The starting design was a 91-residue minibinder modelled against the transcriptional repressor NrdR of Acinetobacter baumannii.

Target sequence: MHCPFCNAADSKVIDSRLAAEGCQIRRRRECVSCGERFTTFESYEVVMPRVIKSNGKNEPFDEAKLRRSLMHALQKRPVTQEQIETVLSDIQLQIRRLGERDVKSRTIGEIVMQSLFALDHVAYVRFASVYQDFQDVEAFRRQIEQMQQREH

Starting design: NRKKRLAKKIKKFIKEVREEIPKANKAELELLKIVLEALDTALYIDKHGLDLDVDDDEPDDDYEENQRNYKIYLKQVDELLDEVDELLRQQ

The binder's second helix laid Leu31, Ile34 and Val35 against target Ile144, and Thr41 and Tyr44 against target His72. Phe13, on its first helix, touched target Val137, while an acidic loop, Leu50 to Asp57, ran past target Lys53, Lys57 and Lys65.

All structures and outcomes here were computed, without experimental confirmation. Each mutant was made from and compared with the baseline, the best design so far, and only edits that improved on it were carried forward.

Carrying E20L in the first helix, the modelled complex appeared about as stable as the baseline. Glu20 had no steady partner, whereas leucine reached target Ile144 and Gln148, a contact that apparently added little.

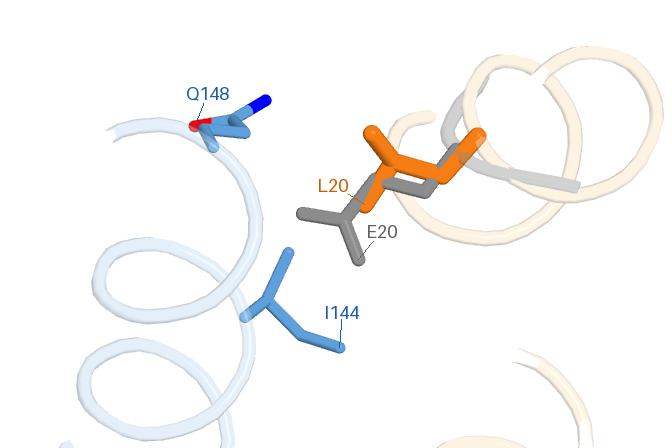
E20L with target Ile144 and Gln148, the old binder laid onto the new pose (old side chain gray, new orange, target residues blue). Dashes in these pictures mark polar contacts in a single prediction; the text follows the consensus of the predictions, so the two can differ.

The L52W mutant was predicted to bind less avidly than the baseline. In the loop, Leu52 had rested against target Lys65 and Ile108, its backbone hydrogen-bonded to Lys53. The mutant could not be placed reliably, so crowding by tryptophan is only a possible explanation.

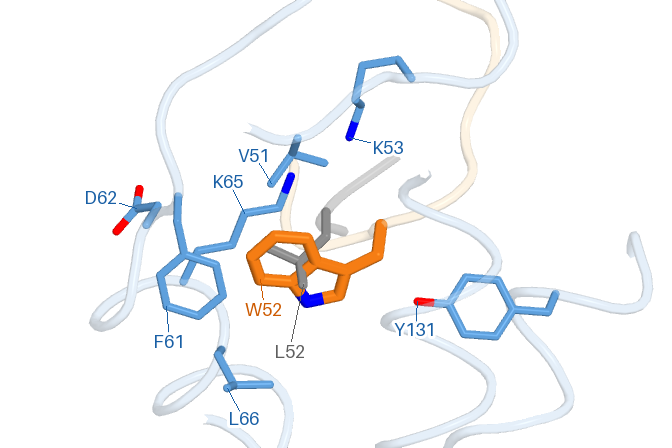
L52W with target Lys53, Lys65, Leu66 and Tyr131.

When D51R modified the loop, predicted affinity rose. Aspartate had simply leaned on target Val130. Arginine also hydrogen-bonded to that residue's backbone, touched target Tyr131 and bonded through its own backbone to target Lys65. Its longer reach and hydrogen-bond donors probably helped, and D51R entered the baseline.

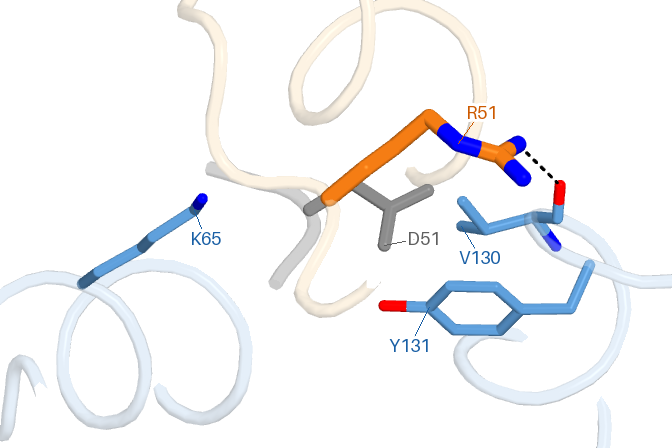
D51R with target Lys65, Val130 and Tyr131.

With L31F in the second helix, the computed complex appeared more stable. Leucine had touched target Arg141 and Ile144; phenylalanine kept both and added Val137 and Phe140. The broader ring seemed to cover this largely hydrophobic patch more fully, and the edit was kept.

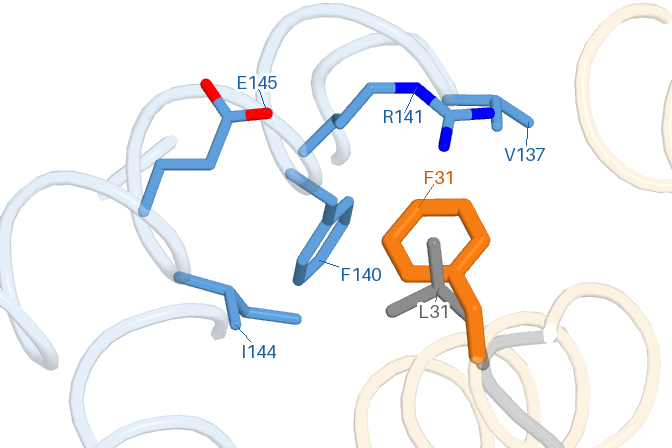
L31F with target Val137, Phe140, Arg141 and Ile144.

The L52F mutant was expected to bind less avidly. Leu52 now lay against target Leu66 and Phe127, with backbone hydrogen bonds to Lys53 and Tyr131. Phenylalanine traded those bonds for one to target Ser105, and neighbouring loop residues lost backbone bonds too. Together with L52W, this suggested that aromatic bulk displaced the loop.

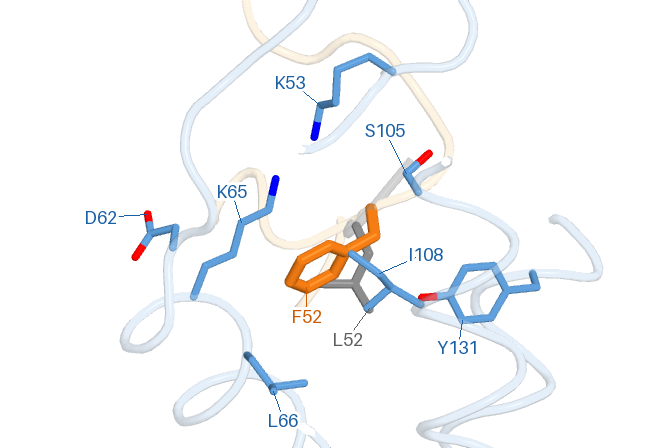
L52F with target Lys53, Leu66, Ser105 and Tyr131.

After F13Q altered the first helix, predicted affinity rose sharply. Phenylalanine had contacted target Asp136, Val137 and Phe140. Glutamine instead lay along target Gln135 and Asp136 and hydrogen-bonded to the Phe134 backbone, while binder Glu20 gained a salt bridge to target Arg141. An amide probably suited this polar target loop better, and F13Q joined the baseline.

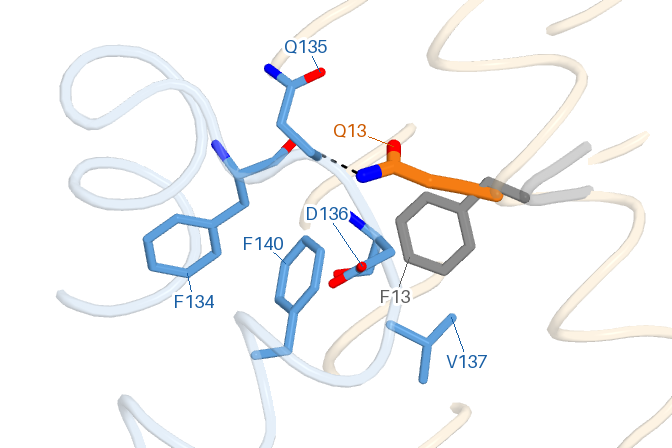
F13Q with target Phe134, Gln135, Asp136, Val137 and Phe140.

Carrying T41D and D57Y, the modelled complex appeared less stable. On the second helix, Asp41 gained a hydrogen bond to target His72 and a salt bridge to Arg126, but gave up threonine's contact with Ala73. In the loop, Tyr57 lost aspartate's salt bridge to target Lys57 and found no steady partner. Neither edit could be blamed alone.

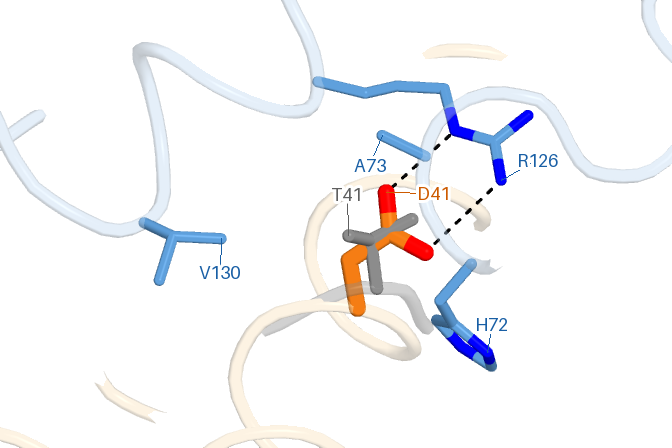
T41D with target His72, Ala73 and Arg126.

The mutant combining V35F and D56N was predicted to bind far less avidly. On the second helix, Phe35 met target Val137 and Phe140, as valine had. Loop residue Asp56 had held target Glu59 by a backbone bond and Lys65 by a salt bridge, whereas asparagine only grazed Lys65. Either edit might have contributed.

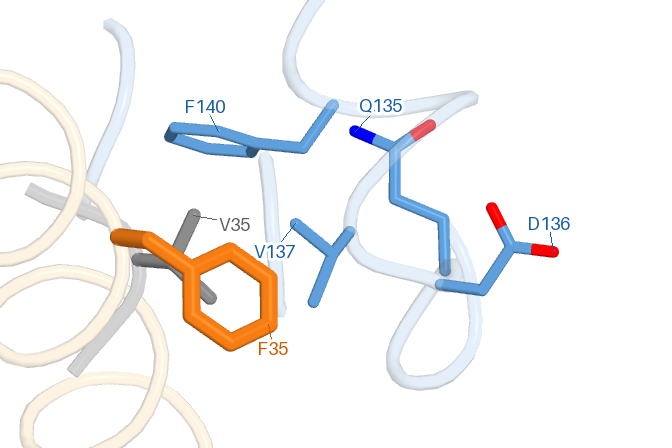
V35F with target Val137 and Phe140.

With D56N alone, predicted affinity held roughly steady. Asparagine kept the backbone bond to target Glu59 and hydrogen-bonded to Asp62 and Lys65, perhaps offsetting the lost salt bridge by easing repulsion from the nearby acids. The preceding loss therefore pointed to V35F, alone or in combination.

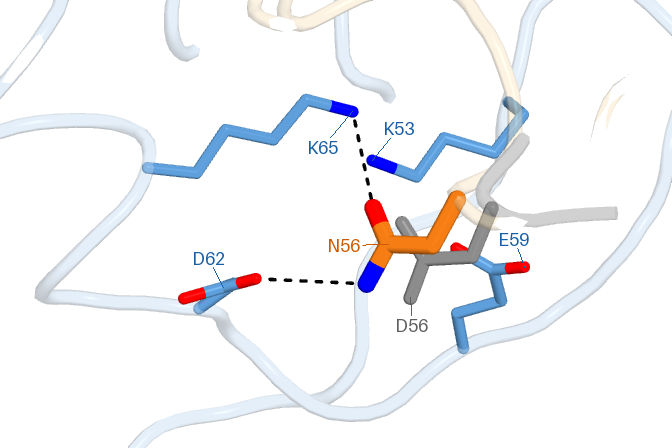
D56N with target Glu59, Asp62 and Lys65.

Carrying D53N in the loop, the computed complex appeared far less stable. Asparagine kept only part of aspartate's backbone bonding to target Ser54 and left Tyr131, and binder Glu20 lost its salt bridge. Removing a negative charge near target lysines may have mattered, though the contacts did not fully explain so large a drop.

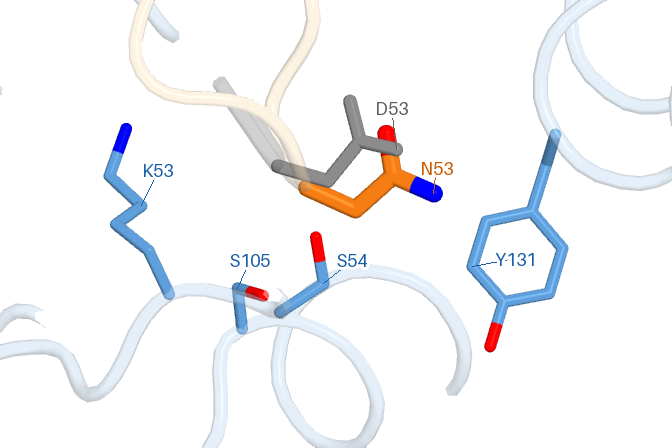
D53N with target Lys53, Ser54 and Tyr131.

The L50W mutant was expected to bind much as the baseline did. This loop leucine had spanned target Lys65, Arg68 and Ser69, while tryptophan touched only Arg68, suggesting that leucine's particular fit was dispensable.

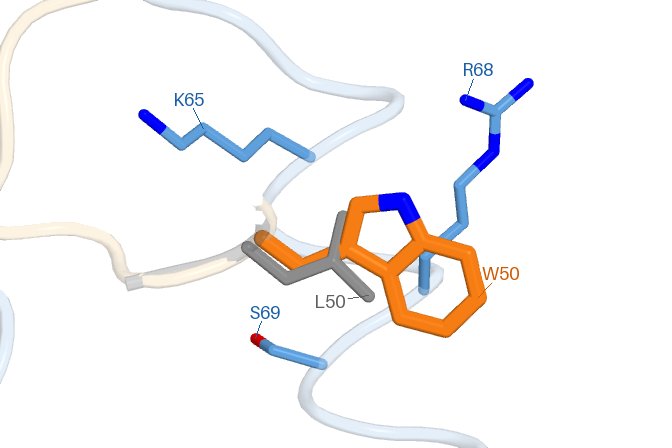
L50W with target Lys65, Arg68 and Ser69.

When V17M modified the first helix, predicted affinity fell steeply. Valine had only brushed target Val137, and methionine made no lasting contact, but binder Gln13 lost its hold on target Phe134, Gln135 and Asp136. The longer side chain may have shifted how the helix sat.

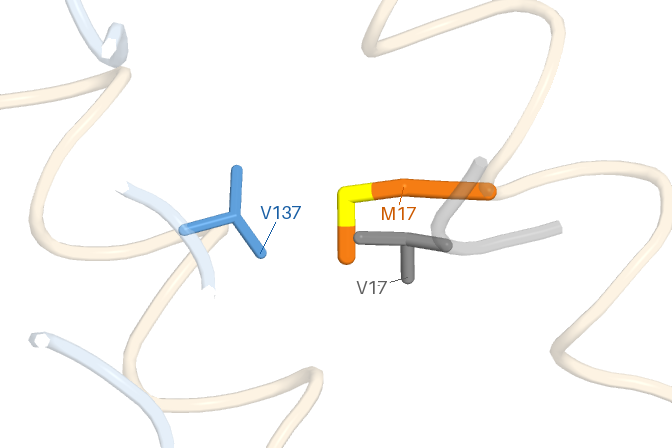
V17M with target Val137.

With D55Y in the loop, the modelled complex appeared less stable. Tyrosine still lay against target Lys53 and Lys57, but lacked aspartate's hydrogen bond to Asn55 and salt bridge to Lys57. The large ring apparently offered too little in return.

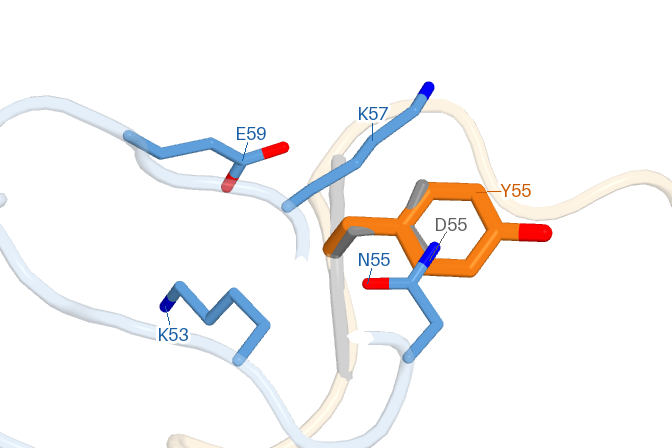
D55Y with target Lys53, Asn55 and Lys57.

The L50S mutant was predicted to bind about as avidly as the baseline. Serine hydrogen-bonded to target Arg68 and, through its backbone, Tyr131, while binder Asp40 and Arg51 lost hydrogen bonds. The position seemed to tolerate both large and small side chains.

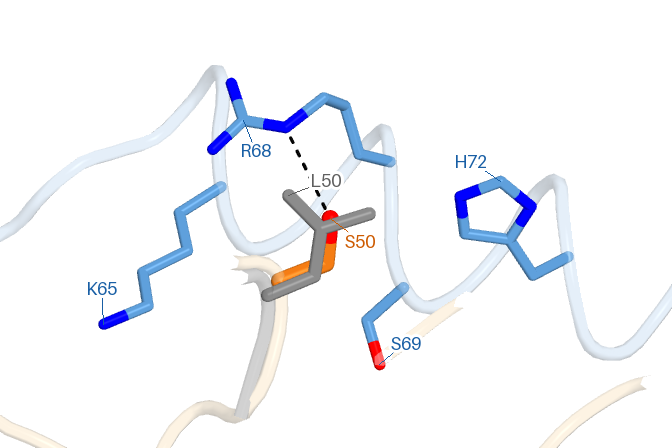
L50S with target Lys65, Arg68 and Ser69.

When Y44K and D55P were made together, predicted affinity rose. On the second helix, Lys44 retained tyrosine's contact with target His72 and added a hydrogen bond to Gln75. Pro55 rested on target Lys53 and Asn55, giving up aspartate's polar bonds but escaping its repulsion from Glu59, and possibly stiffening the loop. Both edits entered the baseline, their separate contributions unknown.

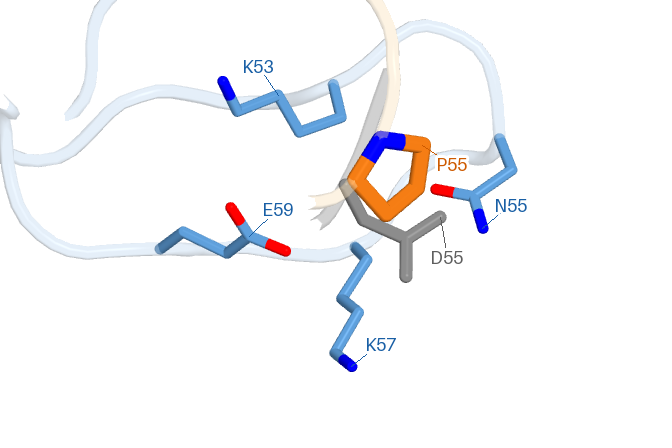
D55P with target Lys53, Asn55, Lys57 and Glu59.

Carrying Q13K, the computed complex appeared less stable. Lysine lost glutamine's bond to the target Phe134 backbone and settled on no partner, despite nearby target Asp136. This supported the idea that the site favored a well-placed amide over mere polarity.

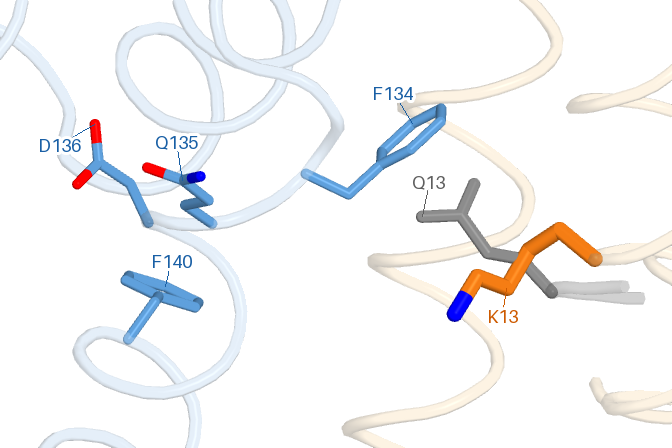
Q13K with target Phe134, Gln135 and Asp136.

The E20T mutant was expected to bind much like the baseline. Threonine dropped the salt bridge to target Arg141 without replacing it, implying that this charge pair contributed little.

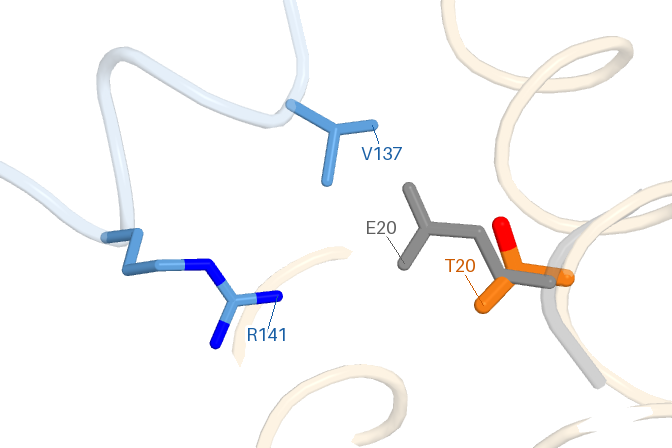
E20T with target Val137 and Arg141.

With E20L made on the current baseline, predicted affinity again held about level. Leucine also gave up the bridge to target Arg141 and only skimmed Val137, consistent with a permissive position.

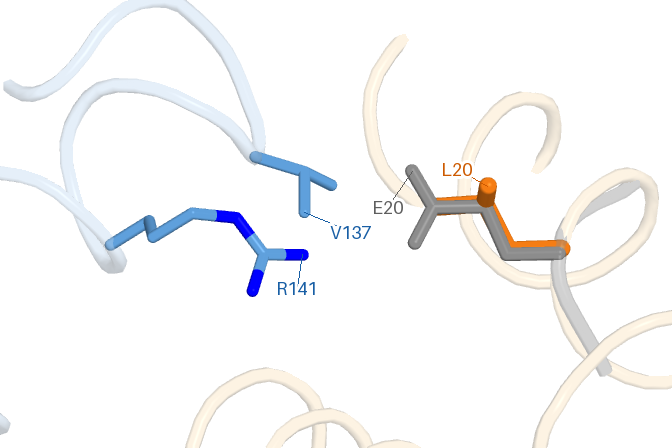
E20L with target Val137 and Arg141.

The best design overall combined F13Q, L31F, Y44K, D51R and D55P. It ranked far above the start in the predictions, with a confidently modelled interface.

Final design: NRKKRLAKKIKKQIKEVREEIPKANKAELEFLKIVLEALDTALKIDKHGLRLDVPDDEPDDDYEENQRNYKIYLKQVDELLDEVDELLRQQ

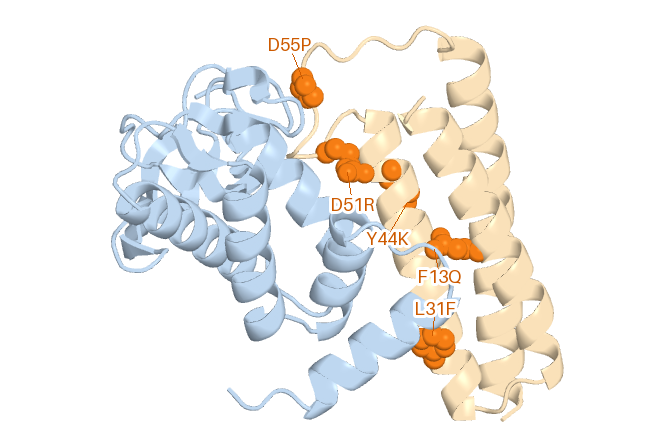
The whole final complex, with the target pale blue, the binder pale orange and side chains that differ from the start as orange spheres.

The predictions favored a binder that held NrdR with two helices and a loop. On the helices, they favored phenylalanine at binder position 31 over target Val137, Phe140 and Ile144, and glutamine at 13 bonding to the target Phe134 backbone. In the loop, they favored arginine at 51 against target Val130, with leucine at 52 and aspartate at 53 preserving the backbone hydrogen bonds. Lysine at 44 and proline at 55 were favored as a pair, while binder positions 20, 50 and 56 tolerated the single edits tried.

The changes to avoid, by the same predictions, were aromatic rings at binder positions 52 and 55, asparagine at 53, lysine at 13, methionine at 17, probably phenylalanine at 35, and T41D combined with D57Y.